The target is a TipAS antibiotic-recognition domain-containing protein from Verrucomicrobiae.

Target sequence: MALFTNYDEWRSSITGVCRLELTRSYCEERRKALADESDPATGDFVRAYGPAYRDTVVSWFRQAGEEAVK

Starting nanobody (VHH), numbered sequentially along the chain: QVQLVESGGGLAKPGGSLRLSCVATGTEIRFGTVGWYRQAPGKDRELVAEIIGGNRINYADSVKGRFTISRDDAKNAVYLQMSDLKSEDTAVYYCNIDLGKSVFLRGADLDYWGQGTRVTVSS

Here is the predicted structure of the unmutated complex.
């Protein structure tokens, strides 16, 4: 079962529920970490949710960073 | 804001059954890892059961075969069916949702807890 089915769901969970701001620098840092196969947190994420979902979330961090005002 | 409200606790005899419910508001439970924890007097809080990634289920060894976790996304609820209850199952049971891992965030307060429901198993 997919966790989030689209960008808007994922983004609103971060900004609305978790109350975190998605700045350009934060999105870029998280995107790079999640794309890094050697990052232990990425390994845990892929084991839990699979590589296809990981690639999807990488693309969502990229999109959020491109939309960020700062 | 996220709220989790547990219910269904109470007094049971050994060998009996109880069904715990947890209703969430402020988030959808399908967005995170949901689970049940328990804390007996004088002990640390321990995992009882959890649902990871929408369909992967983990149970503590002490409850395998006796307890069943499930969820109903339409009702935004998580359940714990407890059967063959033992005195060692006496505890306050807490519902939990962890959003941080599913969204790949770093942050201290990305999981949420209910206030707990008390389960007492005694003869």

All structures and binding changes below are computed predictions rather than experimental observations.

## Mutant 1: F31L

F31L in CDR1 was predicted to leave binding about unchanged and was not kept. The phenylalanine had rested against target F4 and E9, whereas leucine reached only F4, and binder F104 lost its backbone hydrogen bond to target R30. The aromatic ring appeared dispensable.

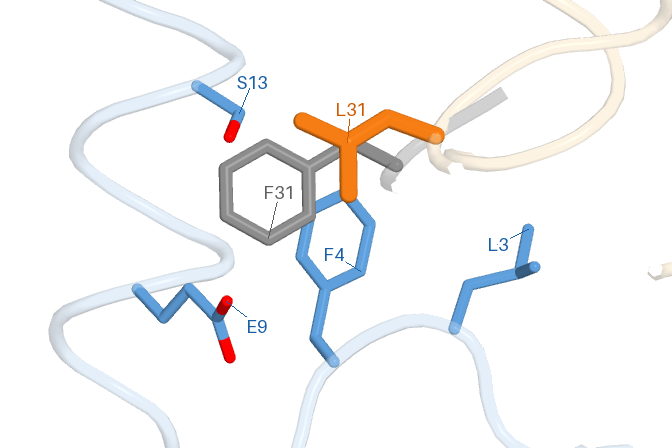
F31L near target L3, F4, E9 and S13, with the old side chain gray, the new one orange and target residues blue. Throughout, dashed lines are the polar contacts of just the one model drawn; the text counts only contacts that most of the models share.

## Mutant 2: F31I

F31I was computed to be favorable and became the best design so far. Isoleucine kept target F4 and exchanged E9 for V17, a better chemical match for a nonpolar side chain. Elsewhere, binder R30 lost its salt bridge to target E9, and binder L99 and V103 lost contact with target V17 and W10, respectively. Since leucine had brought no gain, isoleucine's shape probably mattered.

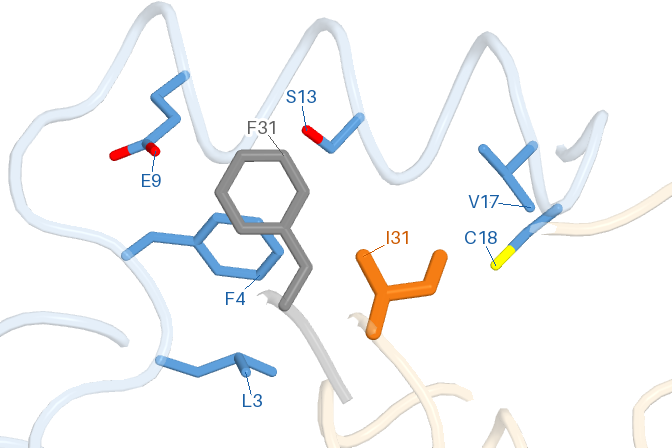
F31I with target F4, E9, V17 and nearby residues.

## Mutant 3: E28V

E28V in CDR1 was predicted to impair binding and was dropped. Valine packed against target V17, which glutamate had only grazed, so the contacts did not explain the loss.

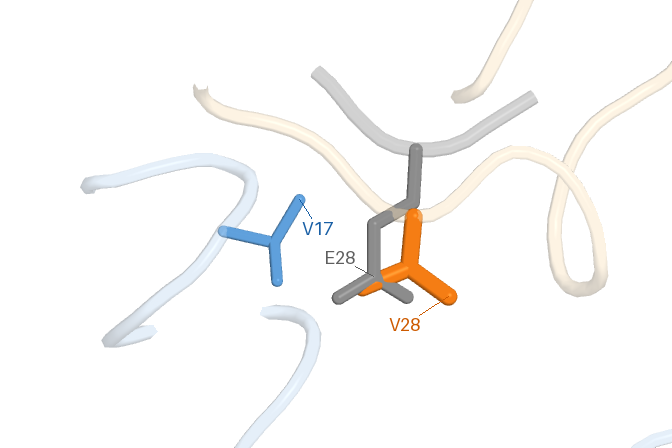
E28V beside target V17.

## Mutant 4: V103F

V103F in CDR3 was predicted to improve binding and was carried forward. Valine had touched target F4 and I14, and phenylalanine added W10, S13 and C18. A larger nonpolar side chain probably filled this mostly hydrophobic site better. Binder R30 and Y112 gained hydrogen bonds to the backbone of target L3 and V17, respectively, while binder I31 lost contact with V17.

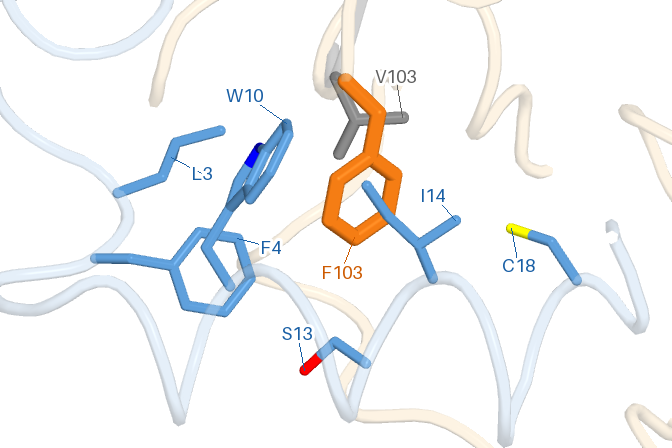
V103F among target F4, W10, S13, I14 and C18.

## Mutant 5: F104I

F104I in CDR3 was computed to be strongly unfavorable and was discarded. The ring had sat among target R30, A33, L34, A41, T42, F45 and F61. Isoleucine lost the packing against R30, A33 and T42, suggesting that it underfilled this pocket between helices. Its backbone hydrogen bond to target R30, and one from binder S102 to target Y49, apparently did not compensate. Binder Y112 also lost its hydrogen bond.

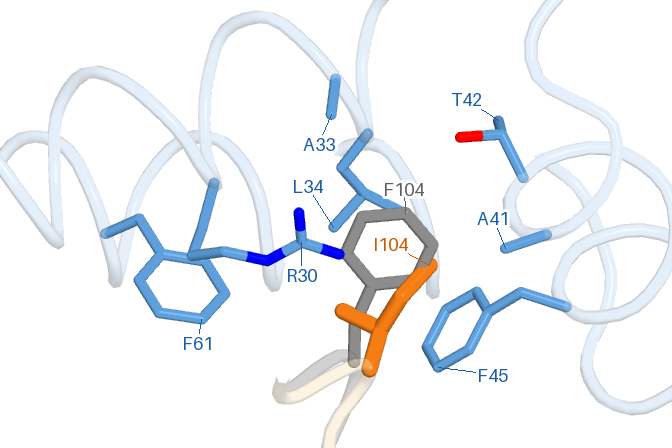
F104I with target R30, A33, L34, A41, T42, F45 and F61.

## Mutant 6: F104I + L105V + D109S

F104I + L105V + D109S, all in CDR3, was predicted to impair binding severely and was not kept. I104 packed against only target L34, A41 and F45. Shortening L105 preserved target I14 and L20 but gave up C18, Y26 and F61, while position 109 had no stable contact either way. Binder R106 gained a salt bridge to target D39. Because F104I alone had been very costly, the effects of the other two mutations remained unclear.

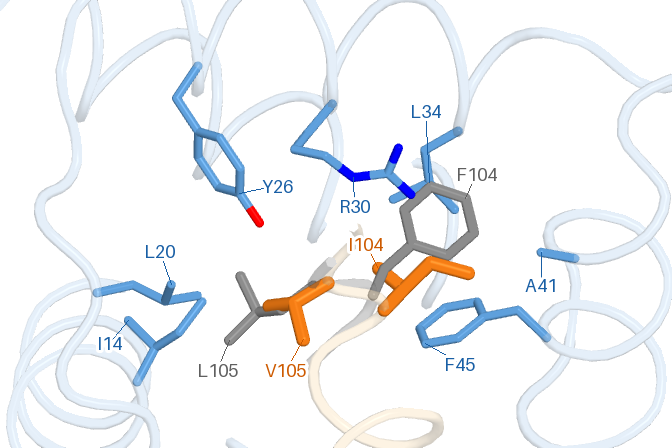
F104I + L105V with target I14, L20, Y26, R30, L34, A41 and F45.

## Mutant 7: E28V

E28V, now on the design carrying F103, was computed to be highly unfavorable and was dropped again. The glutamate had no persistent target contact, yet the mutant could not be placed reliably on the target. An effect on CDR1 conformation was possible, but no contact accounted for the result.

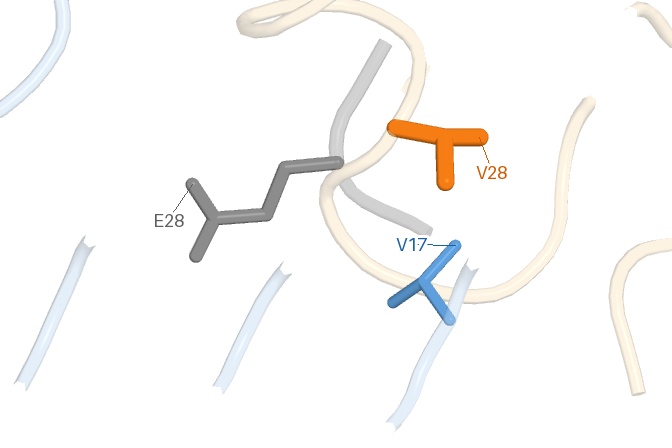
E28V near target V17, with the mutant laid onto the earlier design's pose.

## Mutant 8: I31L + F103I + R106G

I31L + F103I + R106G was predicted to impair binding greatly and was set aside. No dependable binding pose emerged. Beforehand, I31 had touched target F4, F103 had covered the patch around W10 and I14, and R106 in CDR3 had formed a salt bridge with target E29 and a backbone hydrogen bond to Y26. Reduced packing or glycine's flexibility might have contributed, but no single mutation could be blamed.

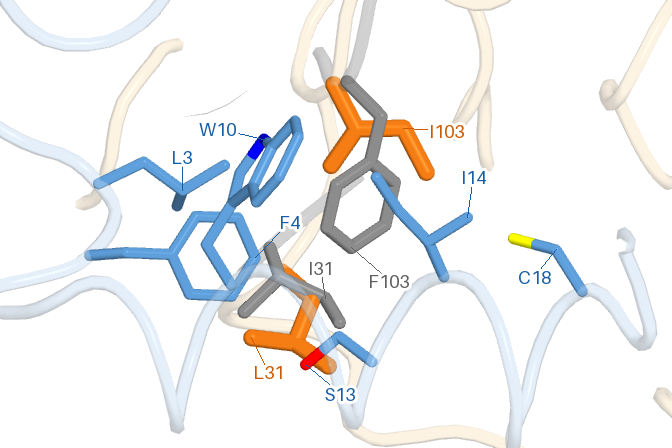
F103I + I31L with target L3, F4, W10, S13, I14 and C18.

## Mutant 9: T33D + R106K + D109G

T33D + R106K + D109G was computed to be favorable and became the best design so far. Lysine kept the backbone hydrogen bond to target Y26 and still lay against the like-charged target R30, but the salt bridge to E29 disappeared. Position 33 in CDR1 only brushed target Y49 before and after, and G109 came into marginal contact with target C18. These contacts did not explain the gain, and the three mutations could not be separated.

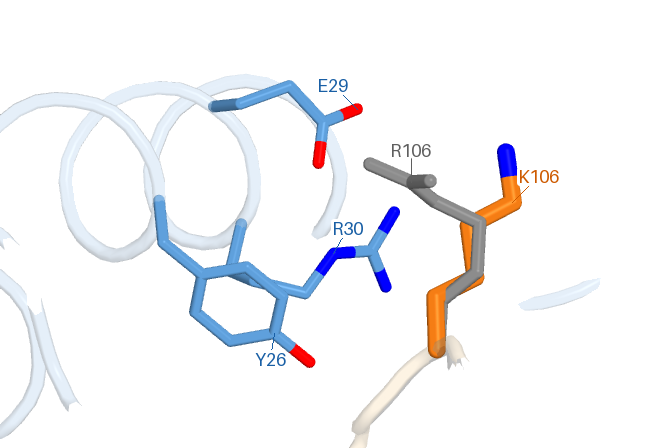
R106K beside target Y26, E29 and R30.

## Mutant 10: F103L

F103L was predicted to be roughly neutral, and F103 stayed. Leucine retained target F4 and I14 but lost W10, S13 and C18. The ring's extra contacts therefore seemed inessential, and the earlier gain over valine may have reflected side-chain length or shape more than aromaticity.

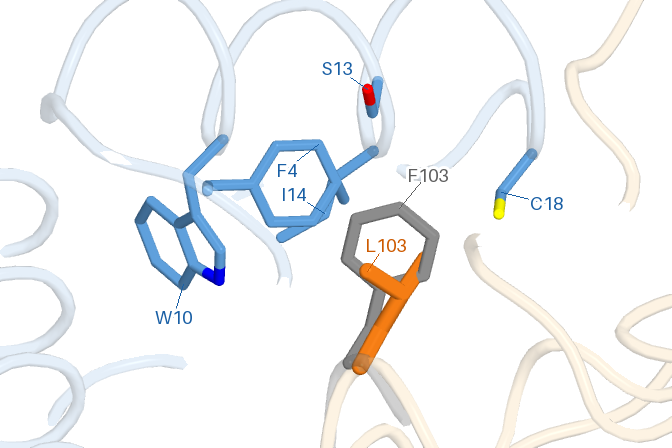
F103L with target F4, W10, S13, I14 and C18.

## Mutant 11: G53P + S102G + Y112F

For G53P + S102G + Y112F, computed binding hardly changed, and the mutations were not adopted. Position 53 in CDR2 still skimmed target A48 and Y49, as did position 102 in CDR3 with target L3, F45 and Y49. Removing the hydroxyl of Y112 in CDR3 removed its hydrogen bond to the backbone of target V17. Binder V2 and L99 gained packing on V17, while binder L99 and L105 lost target C18 and F103 lost target W10. Gains and losses may have cancelled.

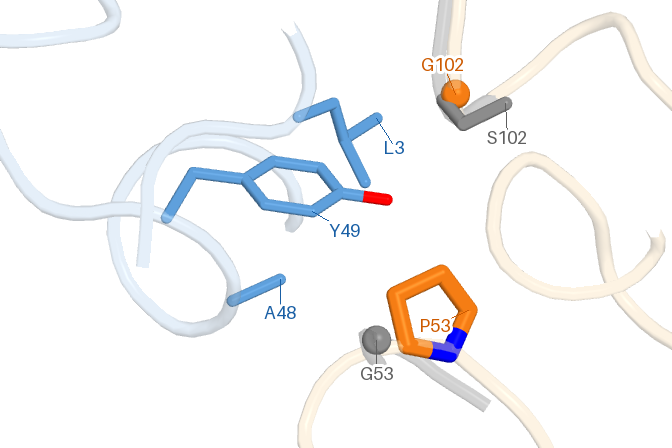
S102G + G53P near target L3, A48 and Y49.

## Mutant 12: S102F

S102F was computed to be very unfavorable and was discarded. Serine had made only glancing contact with target L3, F45 and Y49, whereas phenylalanine pressed against A2, L3, F4 and Y49. The added bulk may have crowded the target's N-terminus.

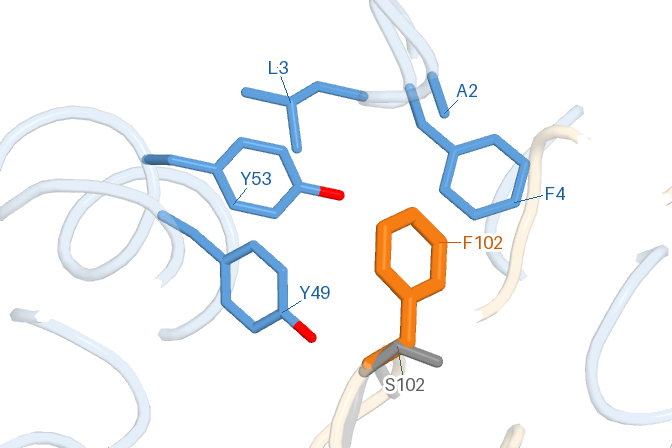
S102F with target A2, L3, F4, Y49 and Y53.

## Mutant 13: L105F

L105F was predicted to impair binding and was not kept. Leucine had fitted among target I14, C18, Y26 and F61. Phenylalanine kept only C18 and added L20, suggesting that the rigid ring could not settle into the same space. Binder L99 also lost target C18, although binder R30 regained its salt bridge to target E9 and binder D33 formed a hydrogen bond to target Y49.

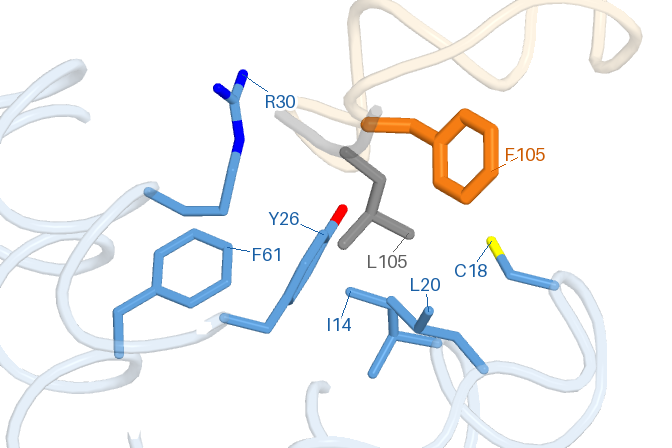
L105F with target I14, C18, L20, Y26, R30 and F61.

## Mutant 14: T27S

T27S in CDR1 was computed to be strongly unfavorable and was dropped. Threonine had made only faint contact with target V17, yet the serine mutant had no trustworthy pose. That contact did little to explain so large a loss, though the methyl group may have helped shape the loop.

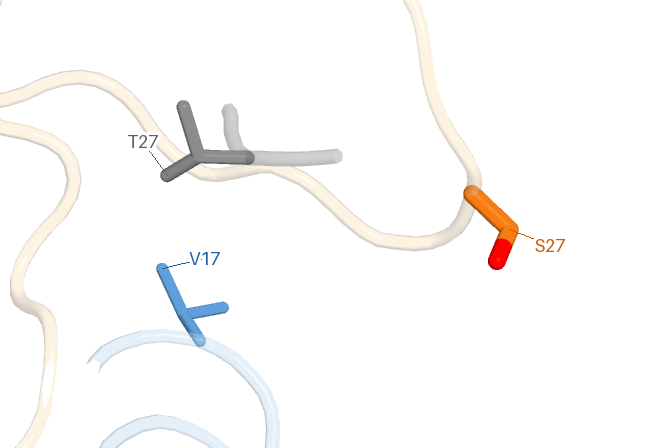
T27S near target V17, with the mutant laid onto the earlier design's pose.

## Mutant 15: S102H

S102H was predicted to impair binding, so serine stayed. Unlike serine, histidine packed against and hydrogen-bonded to target Y49. Binder D33 also bonded to Y49, but binder Y112 lost its hydrogen bond to target V17. Together with S102F, this suggested little room for a ring, even a polar one.

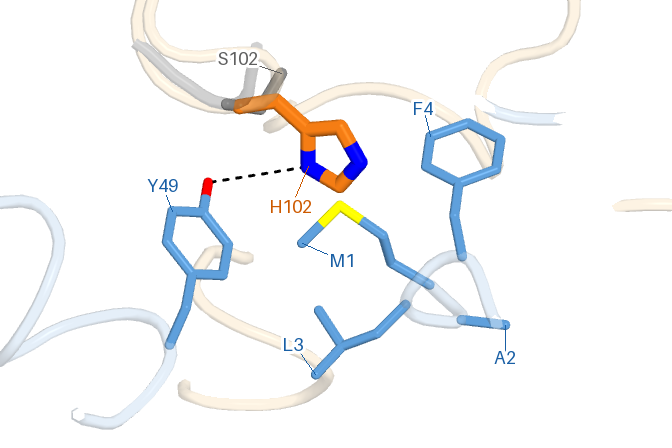
S102H with target M1, A2, L3, F4 and Y49.

## Mutant 16: L99A

L99A in CDR3 was computed to be unfavorable and was not kept. Leucine had packed against target C18, which alanine scarcely reached. The lost nonpolar contact probably outweighed a new hydrogen bond from binder D33 to target Y49.

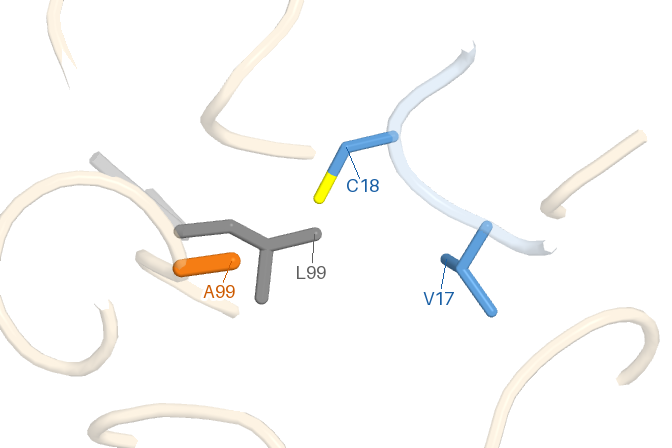
L99A beside target V17 and C18.

## Final design

The best design overall was mutant 9, carrying F31I + T33D + V103F + R106K + D109G. It was predicted to bind far better than the starting nanobody, with moderate confidence in the modelled interface.

Final sequence: QVQLVESGGGLAKPGGSLRLSCVATGTEIRIGDVGWYRQAPGKDRELVAEIIGGNRINYADSVKGRFTISRDDAKNAVYLQMSDLKSEDTAVYYCNIDLGKSFFLKGAGLDYWGQGTRVTVSS

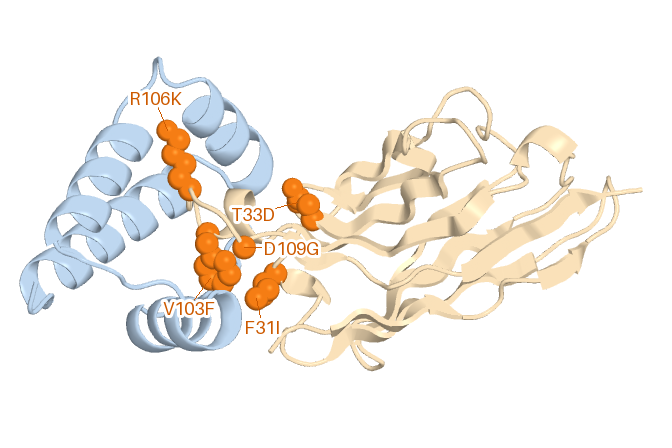
The final complex, with the target pale blue, the binder pale orange and side chains that differ from the start as orange spheres.

## What the predictions favor

The predictions favored a hydrophobic CDR3 fitted against the target's helices. This meant phenylalanine at binder 104 for the pocket around target L34, F45 and F61, leucine at 105 between target I14 and Y26, and phenylalanine or leucine at 103 against target F4 and I14. Around this core, they favored binder L99 on target C18 and isoleucine at 31 on target F4. Binder K106, R30 and Y112 supplied hydrogen bonds involving backbone atoms, whereas the salt bridges to target E9 and E29 appeared dispensable.

The changes to avoid in the binder were shrinking 99 or 104, placing a ring at 102 or 105, and introducing T27S or E28V, even though those two positions hardly touched the target. Additional contacts alone did not reliably improve predicted binding.